# An antibody Fv against a bacterial UPF0213 protein

This site on the bacterial UPF0213 protein in the ldhD 5' region posed a mixed chemical problem. Aromatic rings lay among charged and polar side chains, and a binder had to cover the rings without burying their neighbours unpaired. All structures and binding effects described here were inferred by computation, and none was observed experimentally.

Target sequence: MEAPSENGFYFYVLWCADQTLYTGYTVNLKQRVARHNSGQGAKYTRVPKRRPVQLLYYESFENQHDAMSAEYFFKKQSRKEKLKYLKNNGVIVTTFSH

Starting Fv: VH: EVQLVESGGGLVQPGGSLRLSCAASEFTFKKHFMSWVRQAPGKGLEWVSVITRSGLASYADSVKGRFTISRDNSKNTLYLQMNSLRAEDTGVYYCARVSAGYFAYWGQGTLVTVSS VL: DIQMTQSPSSLSASVGDRVTITCQASQDIKSRLNWYQQKPGKAPKLLIFDTNKLQTGVPSRFSASGSGTDFTFTISSLQPEDIATYYCHQSQSINGTFGQGTRLEIK

A model of the two together, with the target as the first chain:
């Protein structure tokens, strides 16, 4: 999924190279994804086996509070629930068992 | 011009169930978080539940496990399924549109009475 | 949960008076404090959000200020139609909490 360049209020979900999910909030999504991939992002994505990351999903909001609330609600979900949420929003991830 | 109209309230015995509806119009319903807030007779306001645009929800501890908030974005309708009702659930239930955590618009409420 | 304490619980004032209601939070809520008016038999109405921002259509005689844990709501010149119960509400946490309300009467 391609990240918007404009400033805004974004809840977003990354697919990490180790097949894990990372959830975040940002005002500049394109820049934030680039920072994750450069190892300058969050502690979680500084681990080399988790990069490169792919933007799986995002939602834009009119304000910071609603975007951070969406992040909060999503983080509380189990991995199974997160994948179901993504599927219900048209996002399907394929995992490799090897 | 935002309109929120609650329905489904009534008299029910303890242990019973009710389903509340809130019909929304004059705004883009699917773009907003929605909430239920209740008020017992002669008492203050109490938040009950909130639902995100895509259906994730949170509940007050007092109703968790008994109440379910849901929405149908194609029908511009918010729901509250209330099970295992207790006397302390008696009150007026308001549907509210949420912006940044505060309640900018409210319906007129529907009365739920839980009594033997 | 964040407890919200309003003062006073009730108050009586004359038309034209300046009315002040305070709200205290049990912990820092930054600027996430809102004020609602509820007239008898009616739904609550948002007056002020995020400490001091007036909702569209709210008369300028309503104002508010504060930060952190201490917040103040003011009616600069009380009008007969301002008979209501006023509630503060914190939206810092998902489980938003209301104050117990302040009943305002006209002498």
């Amino acid at each position: 999924m391609e990240a918007p360049s404009e400033n805004g209020f974004y809840f977003y979900v990354l697919w990490c190279a180790d097949q894990t999910l990372y959830t975040g909030y940002t005002v500049n999504l394109k820049q934030r994804v680039a920072r994750h991939n450069s190892g300058q992002g969050a502690k979680y994505t500084r681990v080399p086996k988790r990069r490169p990351v792919q933007l799986l999903y995002y939602e834009s909001f009119e304000n910071q509070h609603d975007a951070m609330s969406a992040e909060y609600f999503f983080k509380k979900q189990s991995r199974k629930e997160k994948l179901k949420y993504l599927k219900n929003n048209g996002v399907i991830v394929t995992t490799f068992s090897h | 011009e935002v309109q929120l109209v609650e329905s489904g309230g009534g008299l029910v015995q303890p242990g019973g169930s009710l389903r509340l509806s809130c019909a929304a119009s004059e705004f883009t319903f699917k773009k907003h978080f929605m909430s239920w807030v209740r008020q017992a007779p002669g008492k203050g306001l109490e938040w009950v539940s909130v639902i995100t645009r895509s259906g994730l929800a949170s509940y007050a501890d007092s109703v968790k496990g008994r109440f379910t908030i849901s929405r149908d974005n194609s029908k511009n309708t918010l729901y509250l399924q209330m099970n295992s009702l207790r006397a302390e659930d008696t009150g007026v239930y308001y549907c509210a549109r949420v912006s940044a955590g505060y309640f900018a618009y409210w319906g007129q409420g529907t009365l739920v009475t839980v009594s033997s | 949960d964040i407890q919200m304490t309003q003062s006073p619980s009730s108050l009586s004032a004359s038309v034209g008076d300046r009315v002040t209601i305070t709200c205290q939070a049990s912990q820092d809520i930054k600027s996430r404090l809102n004020w609602y008016q509820q007239k008898p038999g009616k739904a609550p109405k948002l007056l002020i959000f995020d400490t001091n921002k007036l909702q569209t259509g709210v008369p300028s005689r309503f104002s508010a200020s504060g930060s952190g844990t201490d917040f103040t709501f003011t009616i600069s010149s009380l009008q007969p139609e301002d008979i209501a119960t006023y509630y503060c509400h914190q939206s810092q946490s998902i489980n938003g909490t209301f104050g117990q309300g302040t009943r305002l009467e006209i002498k």

Numbering runs sequentially along each chain. Antibody residues are marked heavy or light, and unmarked residues belong to the target. Each mutant was built on, and compared with, the best design so far, called the incumbent.

## CDR-H2 at Phe73 and Tyr85

Heavy Ser58→Ile replaced a serine that rested against Phe73. The mutant was predicted to bind about as well as the starting design and was not kept. Isoleucine met the same ring and found no new partner.

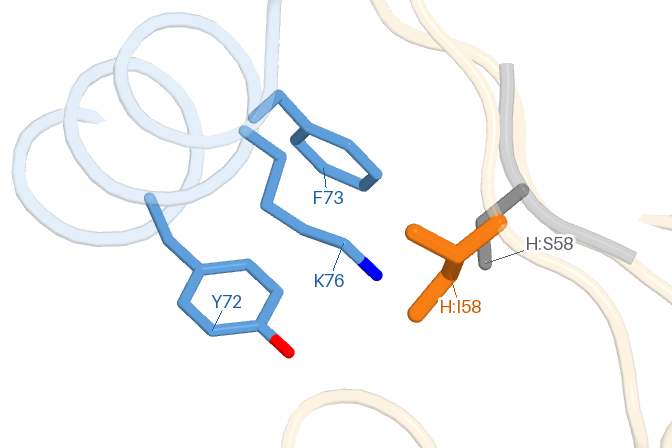
Heavy Ser58→Ile near Tyr72, Phe73 and Lys76, with the old side chain gray, the new one orange and target residues blue. In every panel, a dashed line is a polar contact in that particular model; the text counts only contacts that most of the models share.

Heavy Ser58→Thr changed the same neighbour of Phe73. Predicted stability was again essentially unchanged, and serine stayed. Threonine also lay against Phe73, suggesting that extra carbon here offered little.

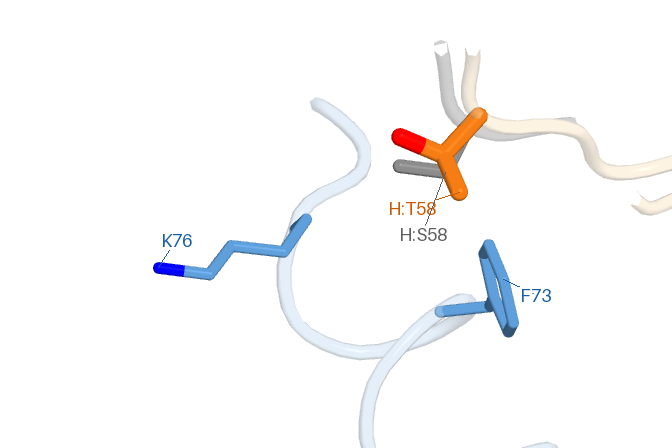
Heavy Ser58→Thr beside Phe73 and Lys76.

Heavy Ser54→Arg replaced a serine that touched Tyr85 and hydrogen-bonded to it. This mutant was expected to be a much stronger binder and became the incumbent. Arginine lay against Tyr85 and formed a hydrogen bond with Asn89, so its advantage probably came from a long side chain with a polar tip.

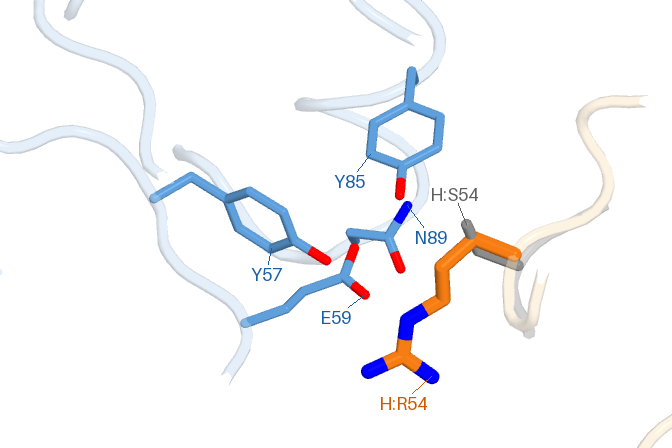
Heavy Ser54→Arg among Tyr57, Glu59, Tyr85 and Asn89.

## CDR-H3 at His65 and Asp66

Heavy Ala100→Met lengthened a residue that contacted His65 and bonded through its backbone to Asp66. By the model, binding was about equally likely, and the incumbent stood. Methionine touched Asn63 and His65, but the lost backbone bond may have offset the added packing.

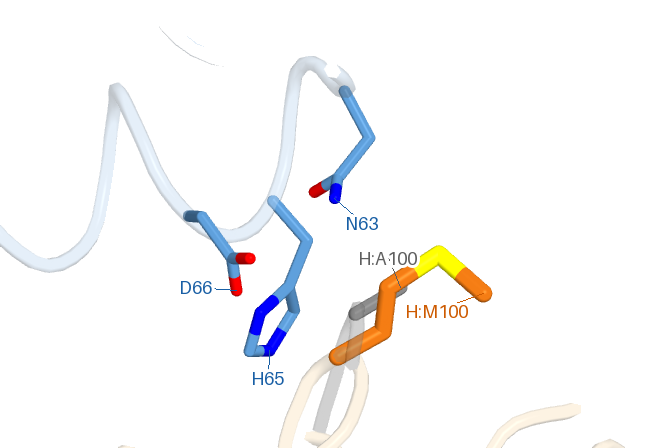
Heavy Ala100→Met with Asn63, His65 and Asp66.

Heavy Gly101→Val added a side chain where glycine only grazed His65 and Asp66. The mutation was predicted to destabilize the complex. Valine merely brushed Ser69, and light Ser91 lost its backbone bond to His65. A branched residue may have disturbed the loop while offering little in return.

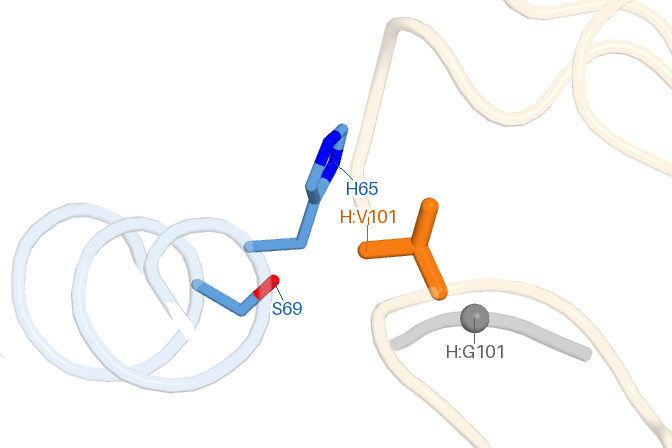
Heavy Gly101→Val near His65 and Ser69.

## CDR-H2 and adjoining loops on the aromatic face

Heavy Ser58→Asp put a negative charge on the position beside Phe73. The mutant was more likely to bind, by the model, and became the incumbent, retaining heavy Arg54. Aspartate kept the ring contact and formed a salt bridge with Lys76, while heavy Arg54 gained a hydrogen bond to Tyr57. Since isoleucine and threonine had made little difference, charge pairing was the likely cause.

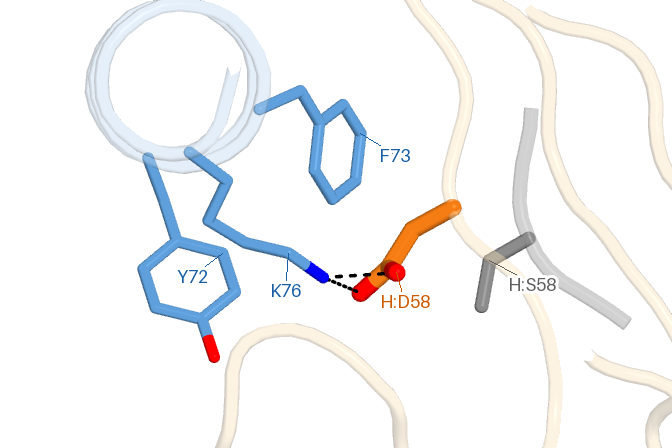
Heavy Ser58→Asp with Tyr72, Phe73 and Lys76.

Heavy Leu56→Phe + heavy Gly101→Ser altered a leucine nestled among Phe11, Ala70, Phe73, Phe74 and Tyr85, and the glycine skirting His65 and Asp66. The result was expected to be a far weaker binder. Phenylalanine gained Gln77 but lost Phe11 and Ala70, while serine remained marginal. The ring may have fitted the leucine's hollow poorly, although neither mutation was tested alone.

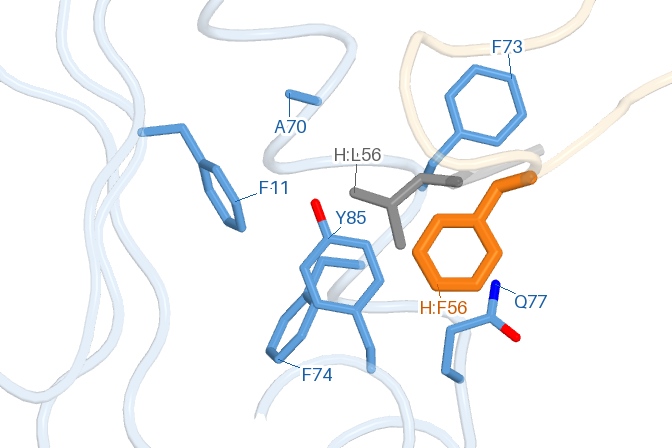
Heavy Leu56→Phe among Phe11, Ala70, Phe73, Phe74, Gln77 and Tyr85.

Heavy Arg54→His exchanged the arginine that now bonded to Tyr57 and lay against Glu59 and Tyr85. Binding became less likely, by the model. Histidine touched Tyr85 and bonded to Asn89 but left Tyr57 and Glu59. Being shorter and mostly neutral, it probably suited this acidic neighbourhood less well.

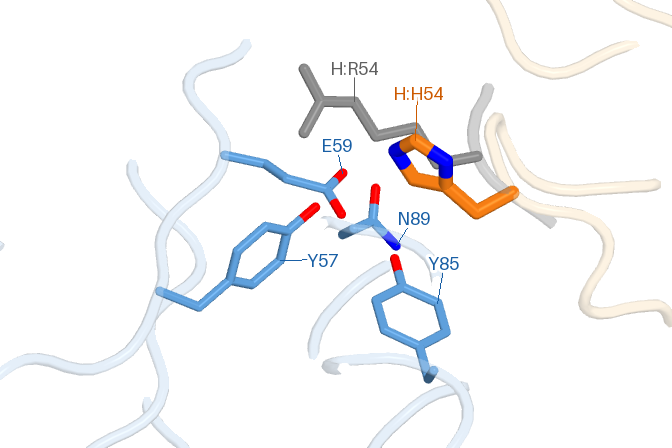
Heavy Arg54→His near Tyr57, Glu59, Tyr85 and Asn89.

Heavy Phe33→Tyr added a hydroxyl to the CDR-H1 ring that sat against Phe61 and Asp66. A less stable complex was predicted. Tyrosine kept both contacts, added Ser69 and hydrogen-bonded to the backbones of Asp66 and Ala70. However, heavy Leu56 lost Ala70 and Phe74, and heavy Arg54 lost Tyr57, so the new bonds may have come at the expense of CDR-H2's fit.

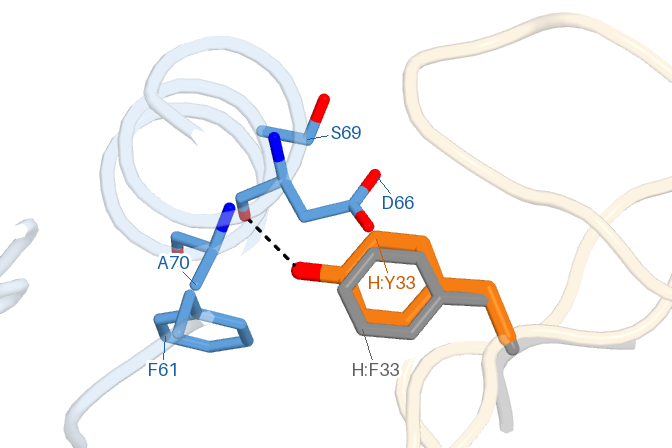
Heavy Phe33→Tyr with Phe61, Asp66, Ser69 and Ala70.

## CDR-L3 and the heavy loops around the His65 helix

Light Ser93→Arg changed a CDR-L3 residue whose backbone bonded to His65. The mutant was expected to be a weaker binder. Arginine found no lasting partner, so the backbone bond was apparently given up without compensation.

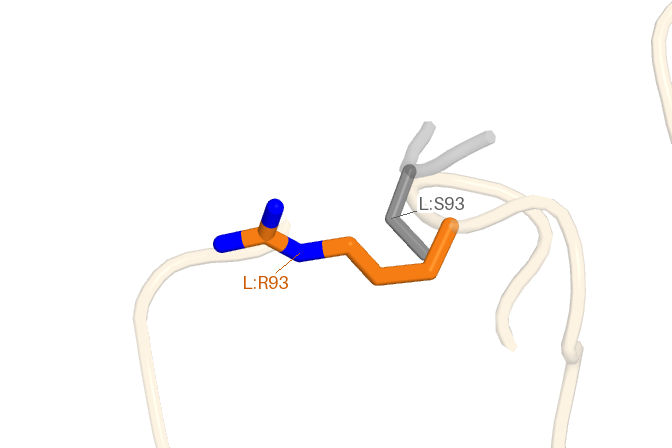
Light Ser93→Arg, with no target residue near enough to be drawn.

Light Ile94→Phe enlarged a residue that lay across Ser69, Tyr72 and Phe73 and made a backbone bond to His65. This was predicted to destabilize the complex. Phenylalanine extended the packing to His65 and Met68, but light positions 93 and 94 both lost their bonds to His65. Accommodating the ring probably shifted the loop.

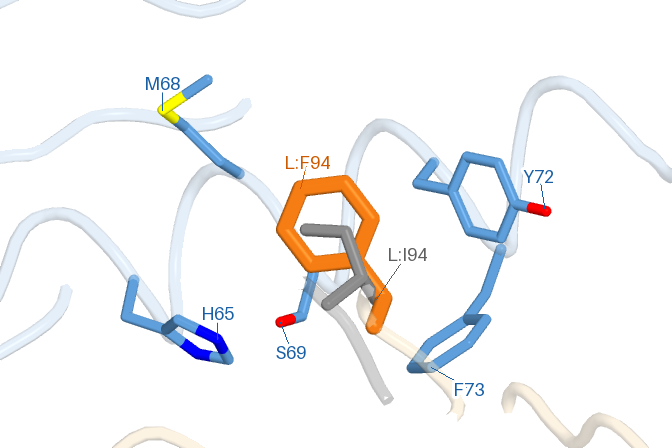
Light Ile94→Phe against His65, Met68, Ser69, Tyr72 and Phe73.

Heavy Phe33→Gly + light Ser91→Asp replaced the ring on Phe61 and Asp66, and a serine whose backbone bonded to His65. By the model, the mutant was far less likely to bind. Glycine made no persistent contact. Aspartate kept its backbone bond, but light Ser93 and light Ile94 lost theirs. Either the missing ring or the new charge could have contributed.

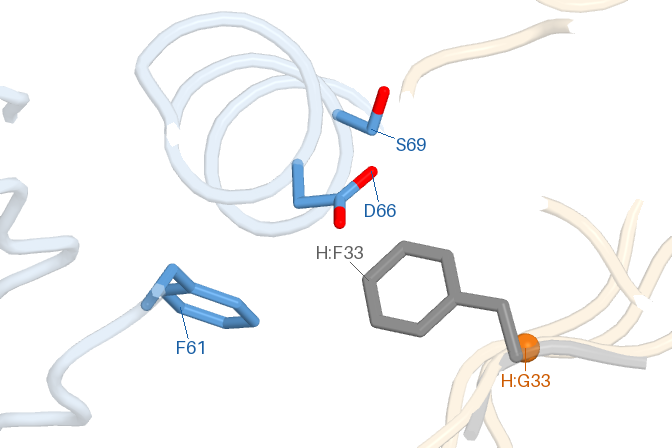
Heavy Phe33→Gly near Phe61, Asp66 and Ser69.

Heavy Arg54→Gly removed the side chain that met Tyr57, Glu59 and Tyr85. A weaker binder was expected. Glycine only skimmed Tyr85, which supported the inference from serine and histidine that this position benefited from reach and perhaps positive charge.

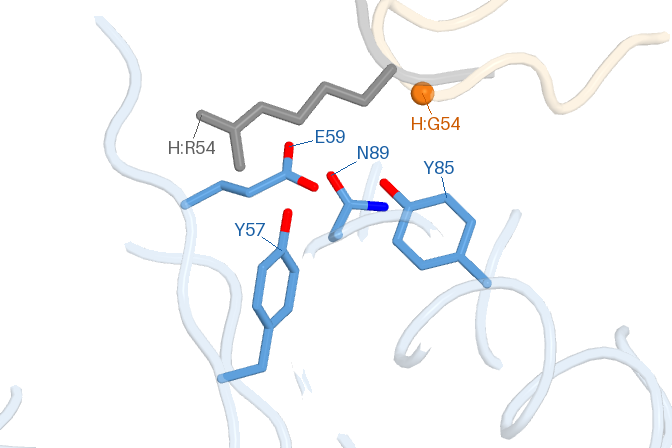
Heavy Arg54→Gly with Tyr57, Glu59, Tyr85 and Asn89.

Heavy Phe33→Met + light Ile94→Val changed the ring contacting Phe61 and Asp66, and the isoleucine spanning His65, Ser69, Tyr72 and Phe73. Together they were predicted to destabilize the complex greatly. Methionine touched Asp66 and Ser69 but missed Phe61. Valine preserved the packing, yet light positions 93 and 94 no longer bonded to His65. Both losses plausibly mattered, though their shares could not be separated.

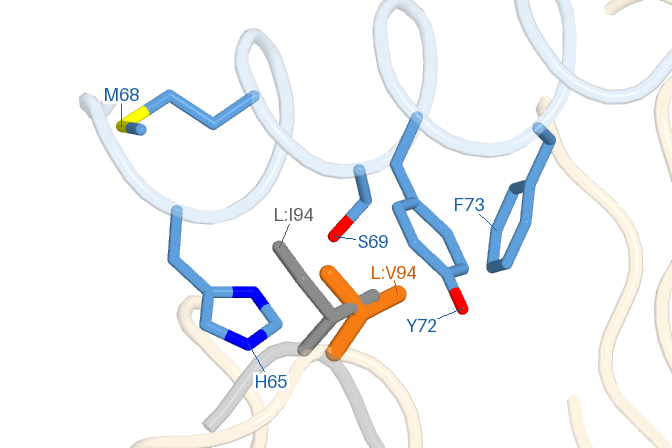
Light Ile94→Val beside His65, Met68, Ser69, Tyr72 and Phe73.

Light Ile94→Lys placed a flexible, charged residue at that same contact with His65, Ser69, Tyr72 and Phe73. The model made binding less likely. Lysine retained the packing and reached Met68, but the same backbone bonds to His65 disappeared. Alongside phenylalanine and valine, this suggested that isoleucine's particular size and shape held the loop in place.

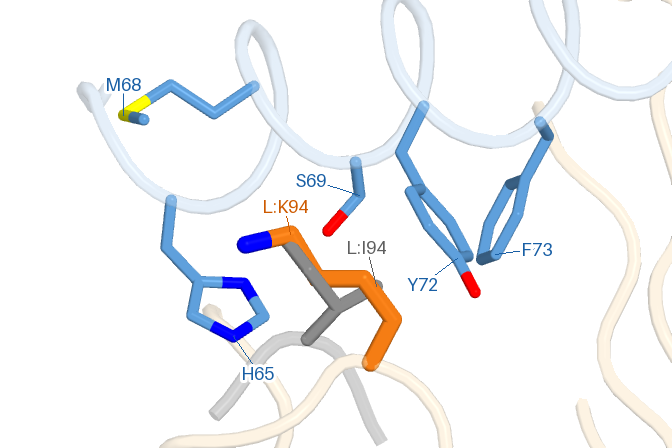
Light Ile94→Lys with His65, Met68, Ser69, Tyr72 and Phe73.

## The Phe74 hollow and the Glu62 loop

Heavy Leu56→Met substituted an unbranched chain among Phe11, Ala70, Phe73, Phe74 and Tyr85. The mutant was expected to bind more weakly. Methionine traded Phe11 for Gln77, as phenylalanine had, and light Ser93 and light Ile94 lost their bonds to His65. Compact, branched leucine probably seated better in the hollow.

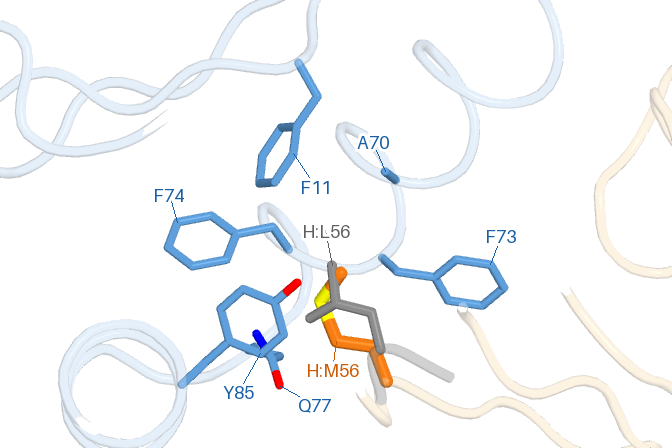
Heavy Leu56→Met among Phe11, Ala70, Phe73, Phe74, Gln77 and Tyr85.

Heavy Ser99→Tyr + heavy Ala100→Ser changed a CDR-H3 serine with no consistent partner and an alanine that by then only brushed Asn63, His65 and Asp66. The pair was predicted to stabilize the complex and was kept. Tyrosine lay against Glu62, while serine touched Asn63 and bonded through its backbone to Asp66. The gain probably came from extending the interface without losing contacts elsewhere, but neither mutation could be credited alone.

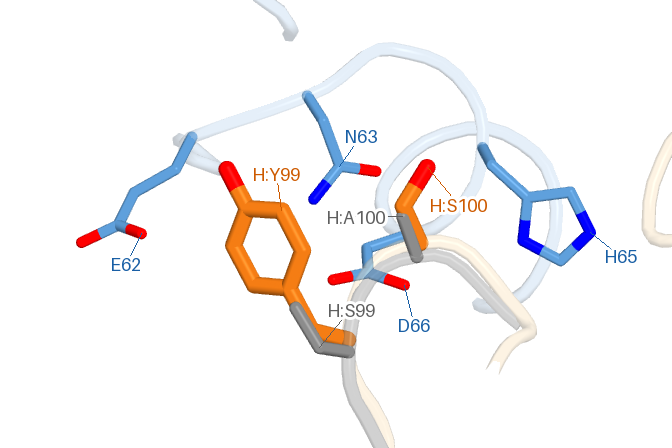
Heavy Ser99→Tyr + heavy Ala100→Ser near Glu62, Asn63, His65 and Asp66.

## The interface as a whole

The best design carried heavy Ser54→Arg + heavy Ser58→Asp + heavy Ser99→Tyr + heavy Ala100→Ser. It was expected to be a far stronger binder than the starting Fv, and its interface was modelled with confidence.

Final Fv: VH: EVQLVESGGGLVQPGGSLRLSCAASEFTFKKHFMSWVRQAPGKGLEWVSVITRRGLADYADSVKGRFTISRDNSKNTLYLQMNSLRAEDTGVYYCARVYSGYFAYWGQGTLVTVSS VL: DIQMTQSPSSLSASVGDRVTITCQASQDIKSRLNWYQQKPGKAPKLLIFDTNKLQTGVPSRFSASGSGTDFTFTISSLQPEDIATYYCHQSQSINGTFGQGTRLEIK

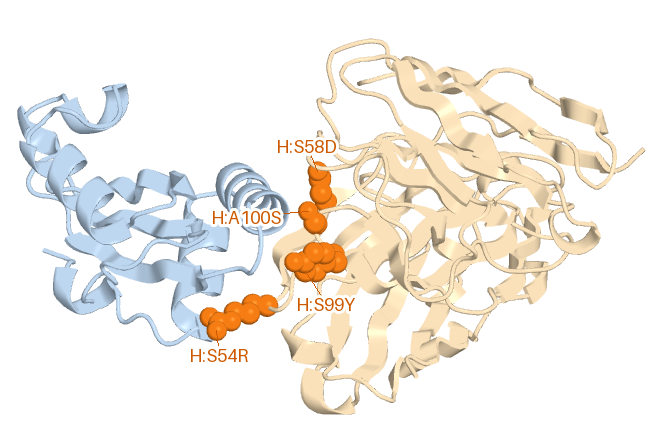
The final complex, with the target pale blue, the binder pale orange and side chains that differ from the start as orange spheres.

The predictions favored a closely fitted nonpolar centre: heavy Phe33 on Phe61, heavy Leu56 among Ala70, Phe73, Phe74 and Tyr85, and light Ile94 on Tyr72 and Phe73. Around it, they favored a long cationic residue at heavy 54, an acid at heavy 58 facing Lys76, and heavy Tyr99 together with heavy Ser100 along Glu62 and Asn63. Heavy Arg53 formed a salt bridge with Glu59 in both the starting and final designs, but was never varied.

The predictions disfavored resizing the central side chains, shortening heavy Arg54, placing valine at heavy 101, and disturbing the backbone bonds from CDR-L3 to His65. They tended to reward new partners at the rim, provided the fit of the centre was preserved.